The starting design is an antibody Fv modelled against an archaeal transcriptional regulator of the Lrp/AsnC family.

Target sequence: MKFEYYVFFEIEVAKLDKIISELMNIPQLKELVLITGQYDLIAKFETENPEELRKVLVETISSIPGVKHTVTATVIERYR

Starting design: VH: EVQLVESGGALVQPGRSLRLSCAASGFTSNRLDMHWVRQAPGKGLEWVSGIDGSDGSTGYADSVKGRFTISRDNAKNSLYLQVNSLRAEDTALYYCVKIGFIDDEETNRLDPVWYWGQGTLVTVSS VL: DIVMTQFPLSLPVTPGEPASISCRSSQSLRSGLSSTDLDWYLQKPGQSPQLLIYLTSERLSGVPDRFSGSGSGTDFTLKISRVEAEDVGVYYCMQDKGTLTFGQGTRLEIK

Modelled complex:
Amino acid sequence: MKFEYYVFFEIEVAKLDKIISELMNIPQLKELVLITGQYDLIAKFETENPEELRKVLVETISSIPGVKHTVTATVIERYR
Amino acid sequence: EVQLVESGGALVQPGRSLRLSCAASGFTSNRLDMHWVRQAPGKGLEWVSGIDGSDGSTGYADSVKGRFTISRDNAKNSLYLQVNSLRAEDTALYYCVKIGFIDDEETNRLDPVWYWGQGTLVTVSS
Amino acid sequence: DIVMTQFPLSLPVTPGEPASISCRSSQSLRSGLSSTDLDWYLQKPGQSPQLLIYLTSERLSGVPDRFSGSGSGTDFTLKISRVEAEDVGVYYCMQDKGTLTFGQGTRLEIK
């Protein structure tokens, strides 16, 4: 069983390249895009269980210099 | 659960030196930004120095450049401020300040907040 | 260098009445592509500064909902809908773009 999440990032733009580099090292990361609007990046994660994502957020993502704020959306239903 | 504890403040004569220390505990990362902020008696808050979490670059307020040196020890999760050639205007309570995150499981957010210690008092008096 | 200017510097208030504190930056505080980072602190007598509001408008858990923050760019406001005796102290706005820069402080007092 796979759990899917979209994580929205607000970041310090001067550290963009470093942040992307650190995010790309996360095994559960499946998509990463730079966007316009309120947020700067969207990352799609796939995990085996919800506790796995929480560890990624609290232990890995929260340790990346320049990450200012994240919001996580859990995928409930995929239509496509 | 997160804690910042400063030490090393003392009463000293002008021209002397001190080393201020700050021990951090309970933080998820030792790679994030840390700063020293001071407050003279009855006065407002003044930034003194900072160290960048990503590349370790340092910055100083003009009033302390050349006299103060910030450093950190990531293995001990500690921040230091070497304060040399102390002057009367350096009299202040020196705070250690570190960025951390609030994990709000109910709203699924990680929000950045600055944590403060209790301060360590430096008094420079002839 | 960013300069943070608070208004008013002294704010006597009758308990139960609203209070409003303004903070203006000399430069826009838009960070990166989208966000504005401004914090509000309360320093009660004899204590270290305590965070009330972060990211301009986000209330820290445990802070009463009578406190609210708003603003963008260069102009920011902290509002207290009904002042209580425990709200006495000095309020500071702070920006963290580059360095940590503080307003001069607003002393809130019960009259």

All structures and binding outcomes here are computed, and none has been measured. Binder residues are marked VH or VL and numbered sequentially along each chain; unmarked residues belong to the target.

CDR-H3 spans a target helix and the neighbouring strand. VH F101 rests against S62, V67 and K68, VH D103 forms a salt bridge with R54, and VH L110 pairs its backbone with that of T70. Around this loop, salt bridges join VH R31 to E22, VH D52 to K15, and VL D37 to K68. Each trial is compared with the reference, the best design so far.

## Trial 1: VH R31Y

The VH R31Y variant is predicted to bind less tightly than the reference. In CDR-H1, the arginine pairs with E22, hydrogen-bonds to the S63 backbone and leans on P65. Tyrosine cannot be placed reliably, so the missing positive charge is only a plausible explanation. The arginine stays.

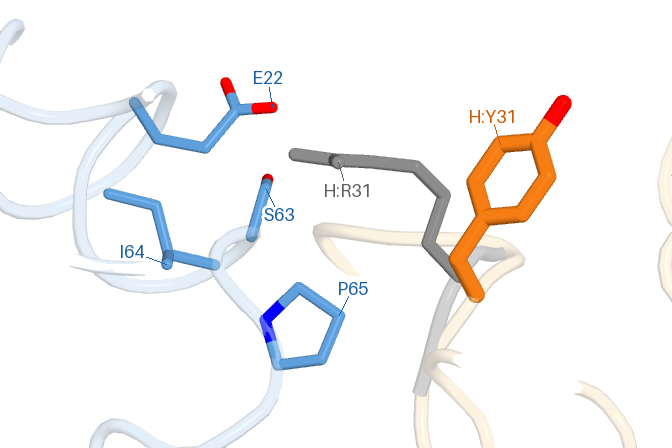
VH R31Y, with the old side chain in gray, the new one in orange, and target residues E22, S63, I64 and P65 in blue. Each close-up shows one of several predicted models, with close polar atoms joined by dashes; a bond that most other predictions lack is treated as absent in the text.

## Trial 2: VH F101W

Against the reference, VH F101W is predicted to be worse. Phenylalanine fits against S62, V67 and K68, whereas the position of tryptophan is uncertain. The larger ring may not suit this space, and it is not adopted.

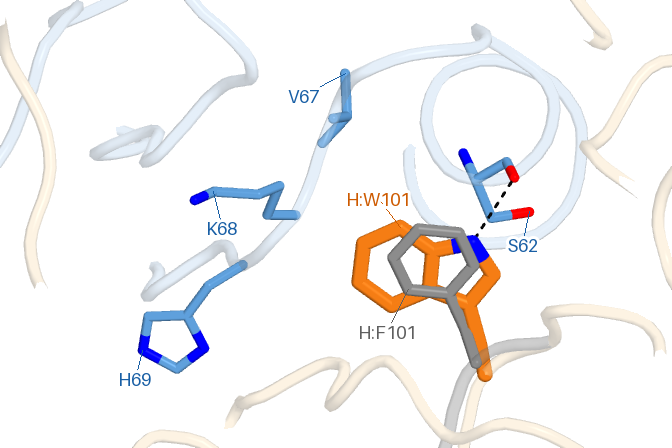
VH F101W beside target residues S62, V67, K68 and H69.

## Trial 3: VH S54G

Where VH S54G is made, predicted affinity climbs. The CDR-H2 serine touches K15 and P65, while glycine only grazes P65. Elsewhere, VH R109 gains contact with H69 and VH L32 leaves P65. These contacts do not explain the gain, though glycine may let the loop turn more easily. This variant becomes the reference.

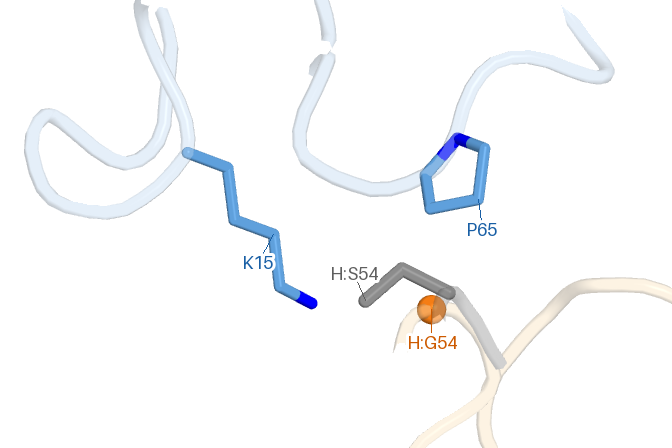
VH S54G near target residues K15 and P65.

## Trial 4: VH R31Q

Should VH R31Q be adopted, the target is expected to be held far more weakly. Glutamine finds no dependable placement where arginine meets E22, S63 and P65. It can donate hydrogen bonds but, like tyrosine, is uncharged, which suggests that the salt bridge matters. The reference stands.

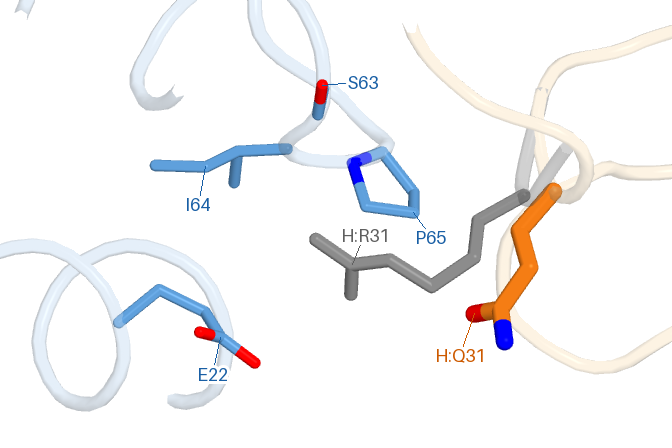
VH R31Q with target residues E22, S63, I64 and P65.

## Trial 5: VH I99K

VH I99K is predicted to be an improvement. Neither side chain, at the base of CDR-H3, makes lasting contact with the target, so the contacts offer no explanation. An effect on loop shape or overall charge is possible. The mutation is carried forward.

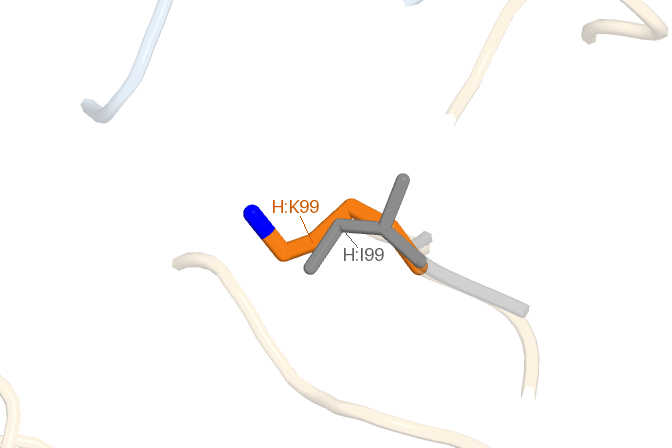
VH I99K, with no target residue near enough to draw.

## Trial 6: VH T28V+D103I

The VH T28V+D103I variant is predicted to bind more tightly than the reference. In CDR-H1, threonine skims V58, S62 and S63, while valine settles against E59. In CDR-H3, isoleucine gives up the aspartate's salt bridge but lies against R54, L57 and V58. The VH E105 backbone gains a hydrogen bond to R54, and VH N108 reaches L57 and rearranges its bond to T72.

Covering the helix's hydrophobic patch may be worth more than the charge pair, although this trial cannot separate the mutations. Both are kept.

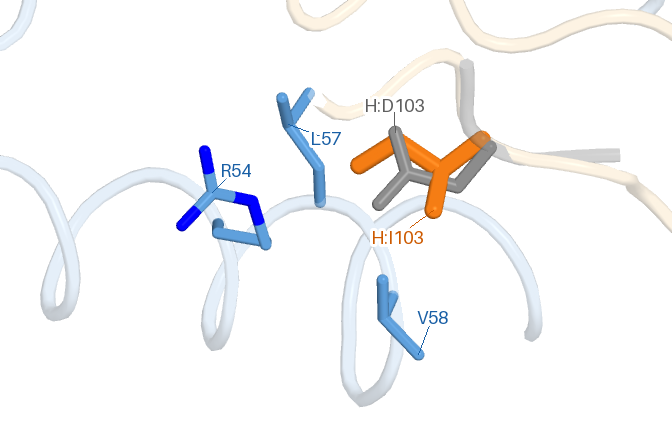
VH D103I against target residues R54, L57 and V58.

## Trial 7: VH V28T+E105P

Compared with the reference, VH V28T+E105P is computed to be about equivalent. The restored threonine leaves E59 and brushes V58 and S62. Proline in CDR-H3 loses the glutamate's packing against R54 but retains the backbone hydrogen bond. Unless the effects cancel, neither lost contact matters much. The reference is unchanged.

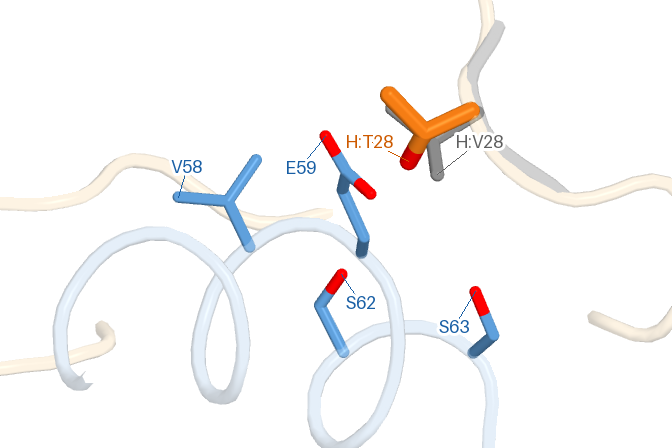
VH V28T near target residues V58, E59, S62 and S63.

## Trial 8: VL L55G

With VL L55G, modelled affinity is essentially preserved. Removing this CDR-L2 side chain ends its contact with E10, and VL Y54 loses a hydrogen bond to H69. Both interactions appear dispensable, but the mutation brings no gain and is not kept.

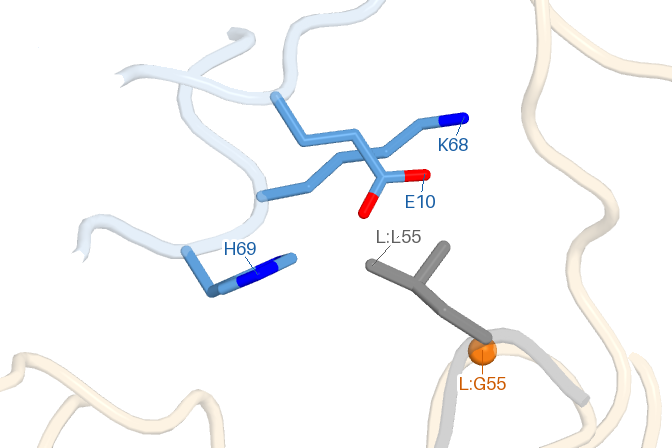
VL L55G with target residues E10, K68 and H69.

## Trial 9: VH F101V+I103S

If VH F101V+I103S is adopted, the predicted hold on the target becomes far weaker. Valine reaches S62 but not V67 or K68, and serine exchanges the isoleucine's packing for a hydrogen bond to R54. The VH E105 backbone lets go of R54, while that of VH L110 gains bonds to H69 and T70. Lost nonpolar contact probably outweighs the new bonds, though each mutation's share is unknown. Both are dropped.

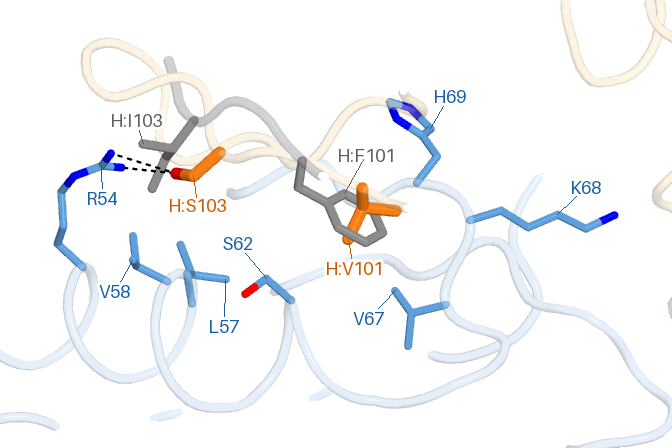
VH F101V+I103S with target residues R54, L57, V58, S62, V67, K68 and H69.

## Trial 10: VL T36S

VL T36S is expected to be a wash. Neither threonine nor serine at this CDR-L1 position engages the target consistently, so the methyl group seems to matter little. The reference stays.

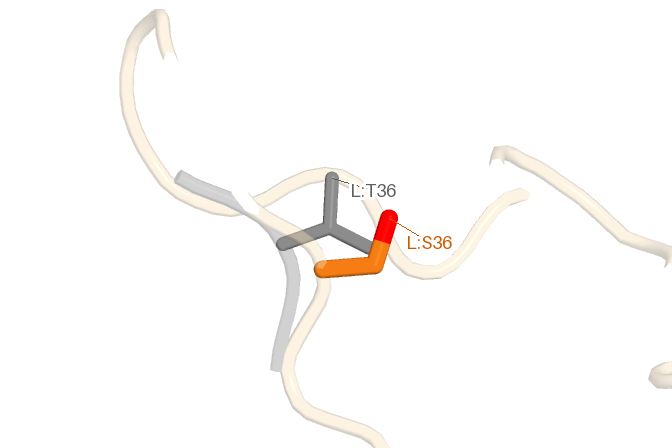
VL T36S, with no target residue within drawing distance.

## Trial 11: VH E105P

The VH E105P variant is predicted to bind about as tightly as the reference. Packing against R54 goes, as does the hydrogen bond from VL Y54 to H69, but the backbone bond to R54 survives. Tested alone, the glutamate side chain appears to add little. Proline is not carried forward.

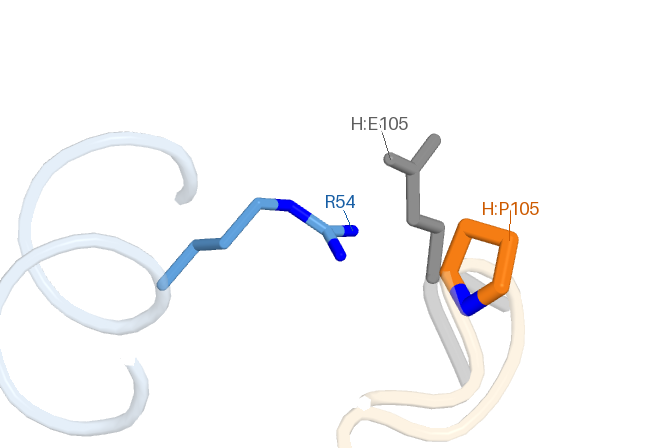
VH E105P beside target residue R54.

## Trial 12: VH V28T+E106D

Set against the reference, VH V28T+E106D is predicted to come out about level. Threonine again trades E59 for slight contact with V58 and S62, and neither acid at VH 106 in CDR-H3 holds the target. VL Y54 also parts from H69. With VH V28 again removed at no evident cost, VH D103I is the likelier source of the gain in trial 6. The reference remains.

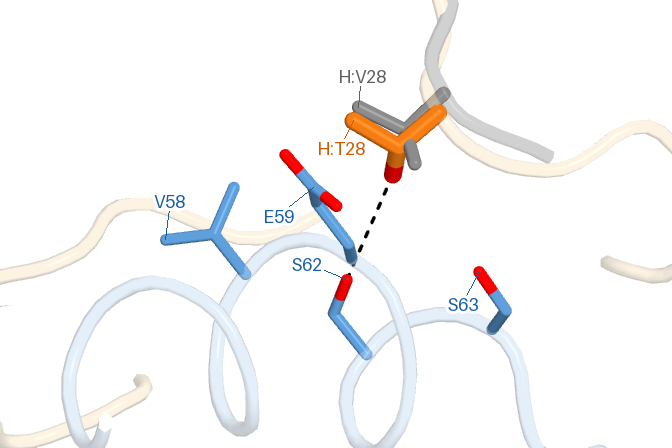
VH V28T alongside target residues V58, E59, S62 and S63.

## Trial 13: VH E105P + VL L55G

Where VH E105P + VL L55G is introduced, computed affinity holds roughly steady. The backbone bond to R54 persists, while these positions lose their packing against R54 and E10, and VL Y54 loses its bond to H69. VH S29 gains a hydrogen bond to S63, and VH D33 no longer sits near the like-charged E12. Mutations tolerated separately are here tolerated together, but neither is kept.

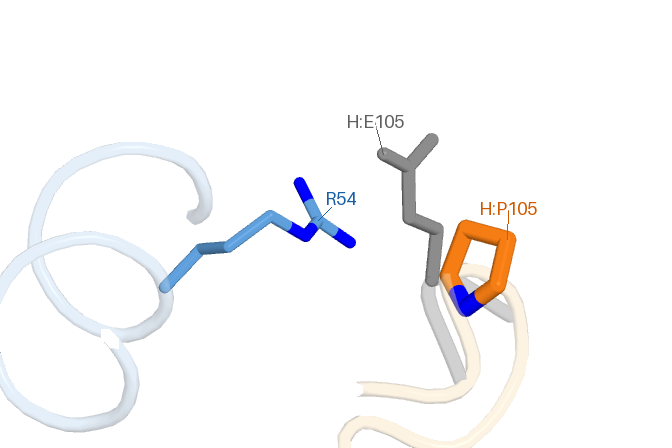
VH E105P next to target residue R54.

## Trial 14: VH F101Y

Should VH F101Y be made, the target is predicted to be held far more weakly. Tyrosine still touches S62 and hydrogen-bonds to the V67 backbone, and VL S35 gains a bond to K68, yet the ring's packing against V67 and K68 is gone. The hydroxyl may displace the ring or be costly to bury. Together with the tryptophan result, this suggests a site closely matched to phenylalanine, which stays.

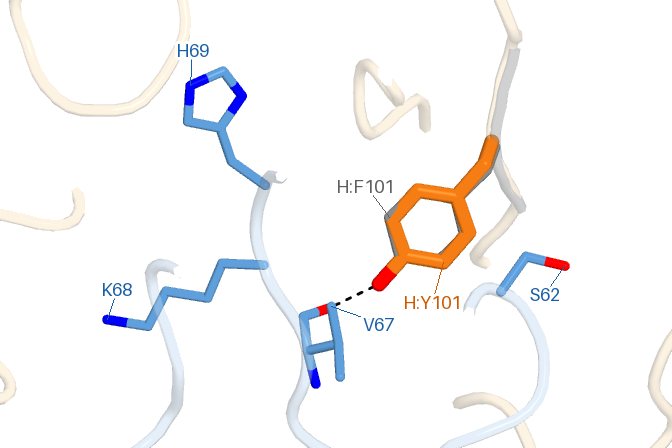
VH F101Y among target residues S62, V67, K68 and H69.

## Trial 15: VH D52L+L110N

VH D52L+L110N is predicted to be a large setback. Leucine in CDR-H2 removes a like charge near E12 but forfeits the K15 salt bridge and finds no stable contact. Asparagine in CDR-H3 stays paired with T70 and hydrogen-bonds to S62, but loses the packing against I61 and S62.

VH S29 and VH N108 gain hydrogen bonds, while VH R31 slips off P65 and VH I103 off L57. The lost salt bridge, the lost hydrophobic contact or both could be responsible. The pair is discarded.

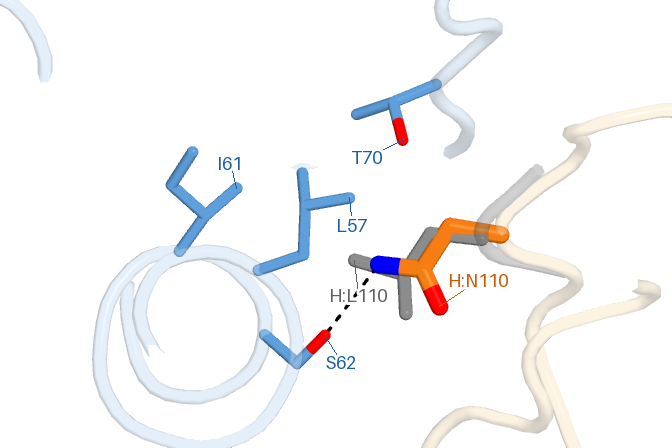
VH L110N with target residues L57, I61, S62 and T70.

## Trial 16: VH P112D + VL G32W

The VH P112D + VL G32W variant is predicted to bind less tightly than the reference. The CDR-H3 proline lies against K68 and H69; aspartate keeps K68 and bonds to its backbone but leaves H69. In CDR-L1, tryptophan rests on V13, which glycine only grazes.

VH D111 gains a bond to H69 and VL L33 meets D40, but K68 loses VH F101 and VL S31, and S62 loses VH L110. Disturbance around K68 may outweigh the additions, though either mutation could cause it. Neither is retained.

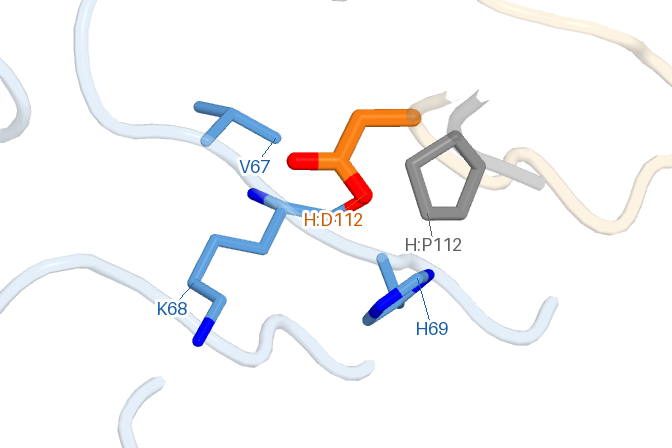
VH P112D near target residues V67, K68 and H69.

## Trial 17: VH L110I + VL D37R

Relative to the reference, VH L110I + VL D37R is computed to be far worse. Isoleucine keeps I61 and T70 and exchanges S62 for L57. In CDR-L1, arginine replaces the salt bridge to K68 with a positive charge beside that lysine. VL L33 gains contact with G37, but VH F101 loses K68, and hydrogen bonds from VH R31 to S63 and VH N108 to R54 disappear. Repulsion is a plausible cause, although neither mutation is tested alone. The reference stands.

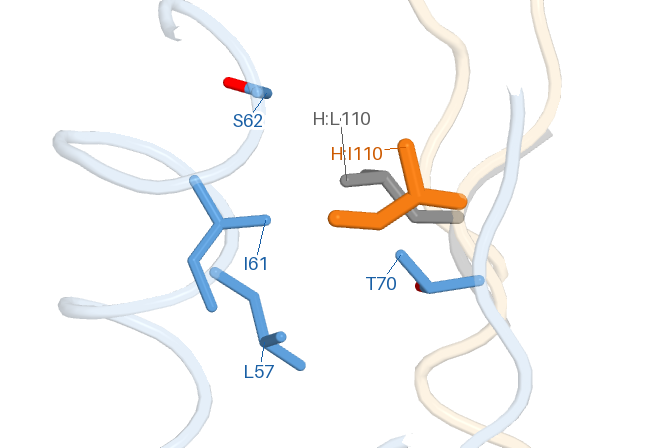
VH L110I beside target residues L57, I61, S62 and T70.

## The final design and what the target wants

The best design carries VH T28V+S54G+I99K+D103I with VL unchanged. It is predicted to bind far better than the starting design, and its interface is modelled with confidence.

Final design: VH: EVQLVESGGALVQPGRSLRLSCAASGFVSNRLDMHWVRQAPGKGLEWVSGIDGGDGSTGYADSVKGRFTISRDNAKNSLYLQVNSLRAEDTALYYCVKKGFIIDEETNRLDPVWYWGQGTLVTVSS VL: DIVMTQFPLSLPVTPGEPASISCRSSQSLRSGLSSTDLDWYLQKPGQSPQLLIYLTSERLSGVPDRFSGSGSGTDFTLKISRVEAEDVGVYYCMQDKGTLTFGQGTRLEIK

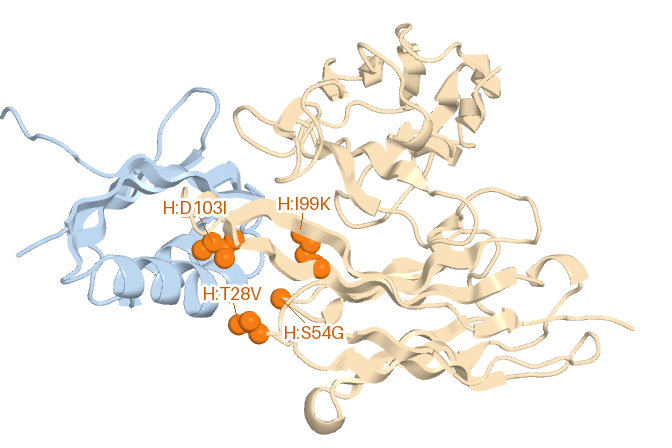
The final complex, with the target in pale blue, the binder in pale orange and side chains that differ from the start as orange spheres.

The predictions favor a hydrophobic CDR-H3 surface flanked by complementary charges. Single mutations give the clearest evidence, supporting phenylalanine at VH 101 against S62, V67 and K68, and arginine at VH 31 opposite E22. They also favor glycine at VH 54 and lysine at VH 99, for reasons the contacts do not reveal.

Paired mutations suggest, less directly, isoleucine at VH 103 over L57 and V58, leucine at VH 110 against I61 with its backbone paired to T70, and proline at VH 112. They likewise point to aspartates at VH 52 and VL 37, facing K15 and K68. VH 28, 105 and 106 and VL 36 and 55 tolerate the substitutions tried.

The changes to avoid, according to these predictions, are neutralizing VH R31, altering the ring of VH F101, placing positive charge beside K68, and trading hydrophobic packing in CDR-H3 for extra hydrogen bonds.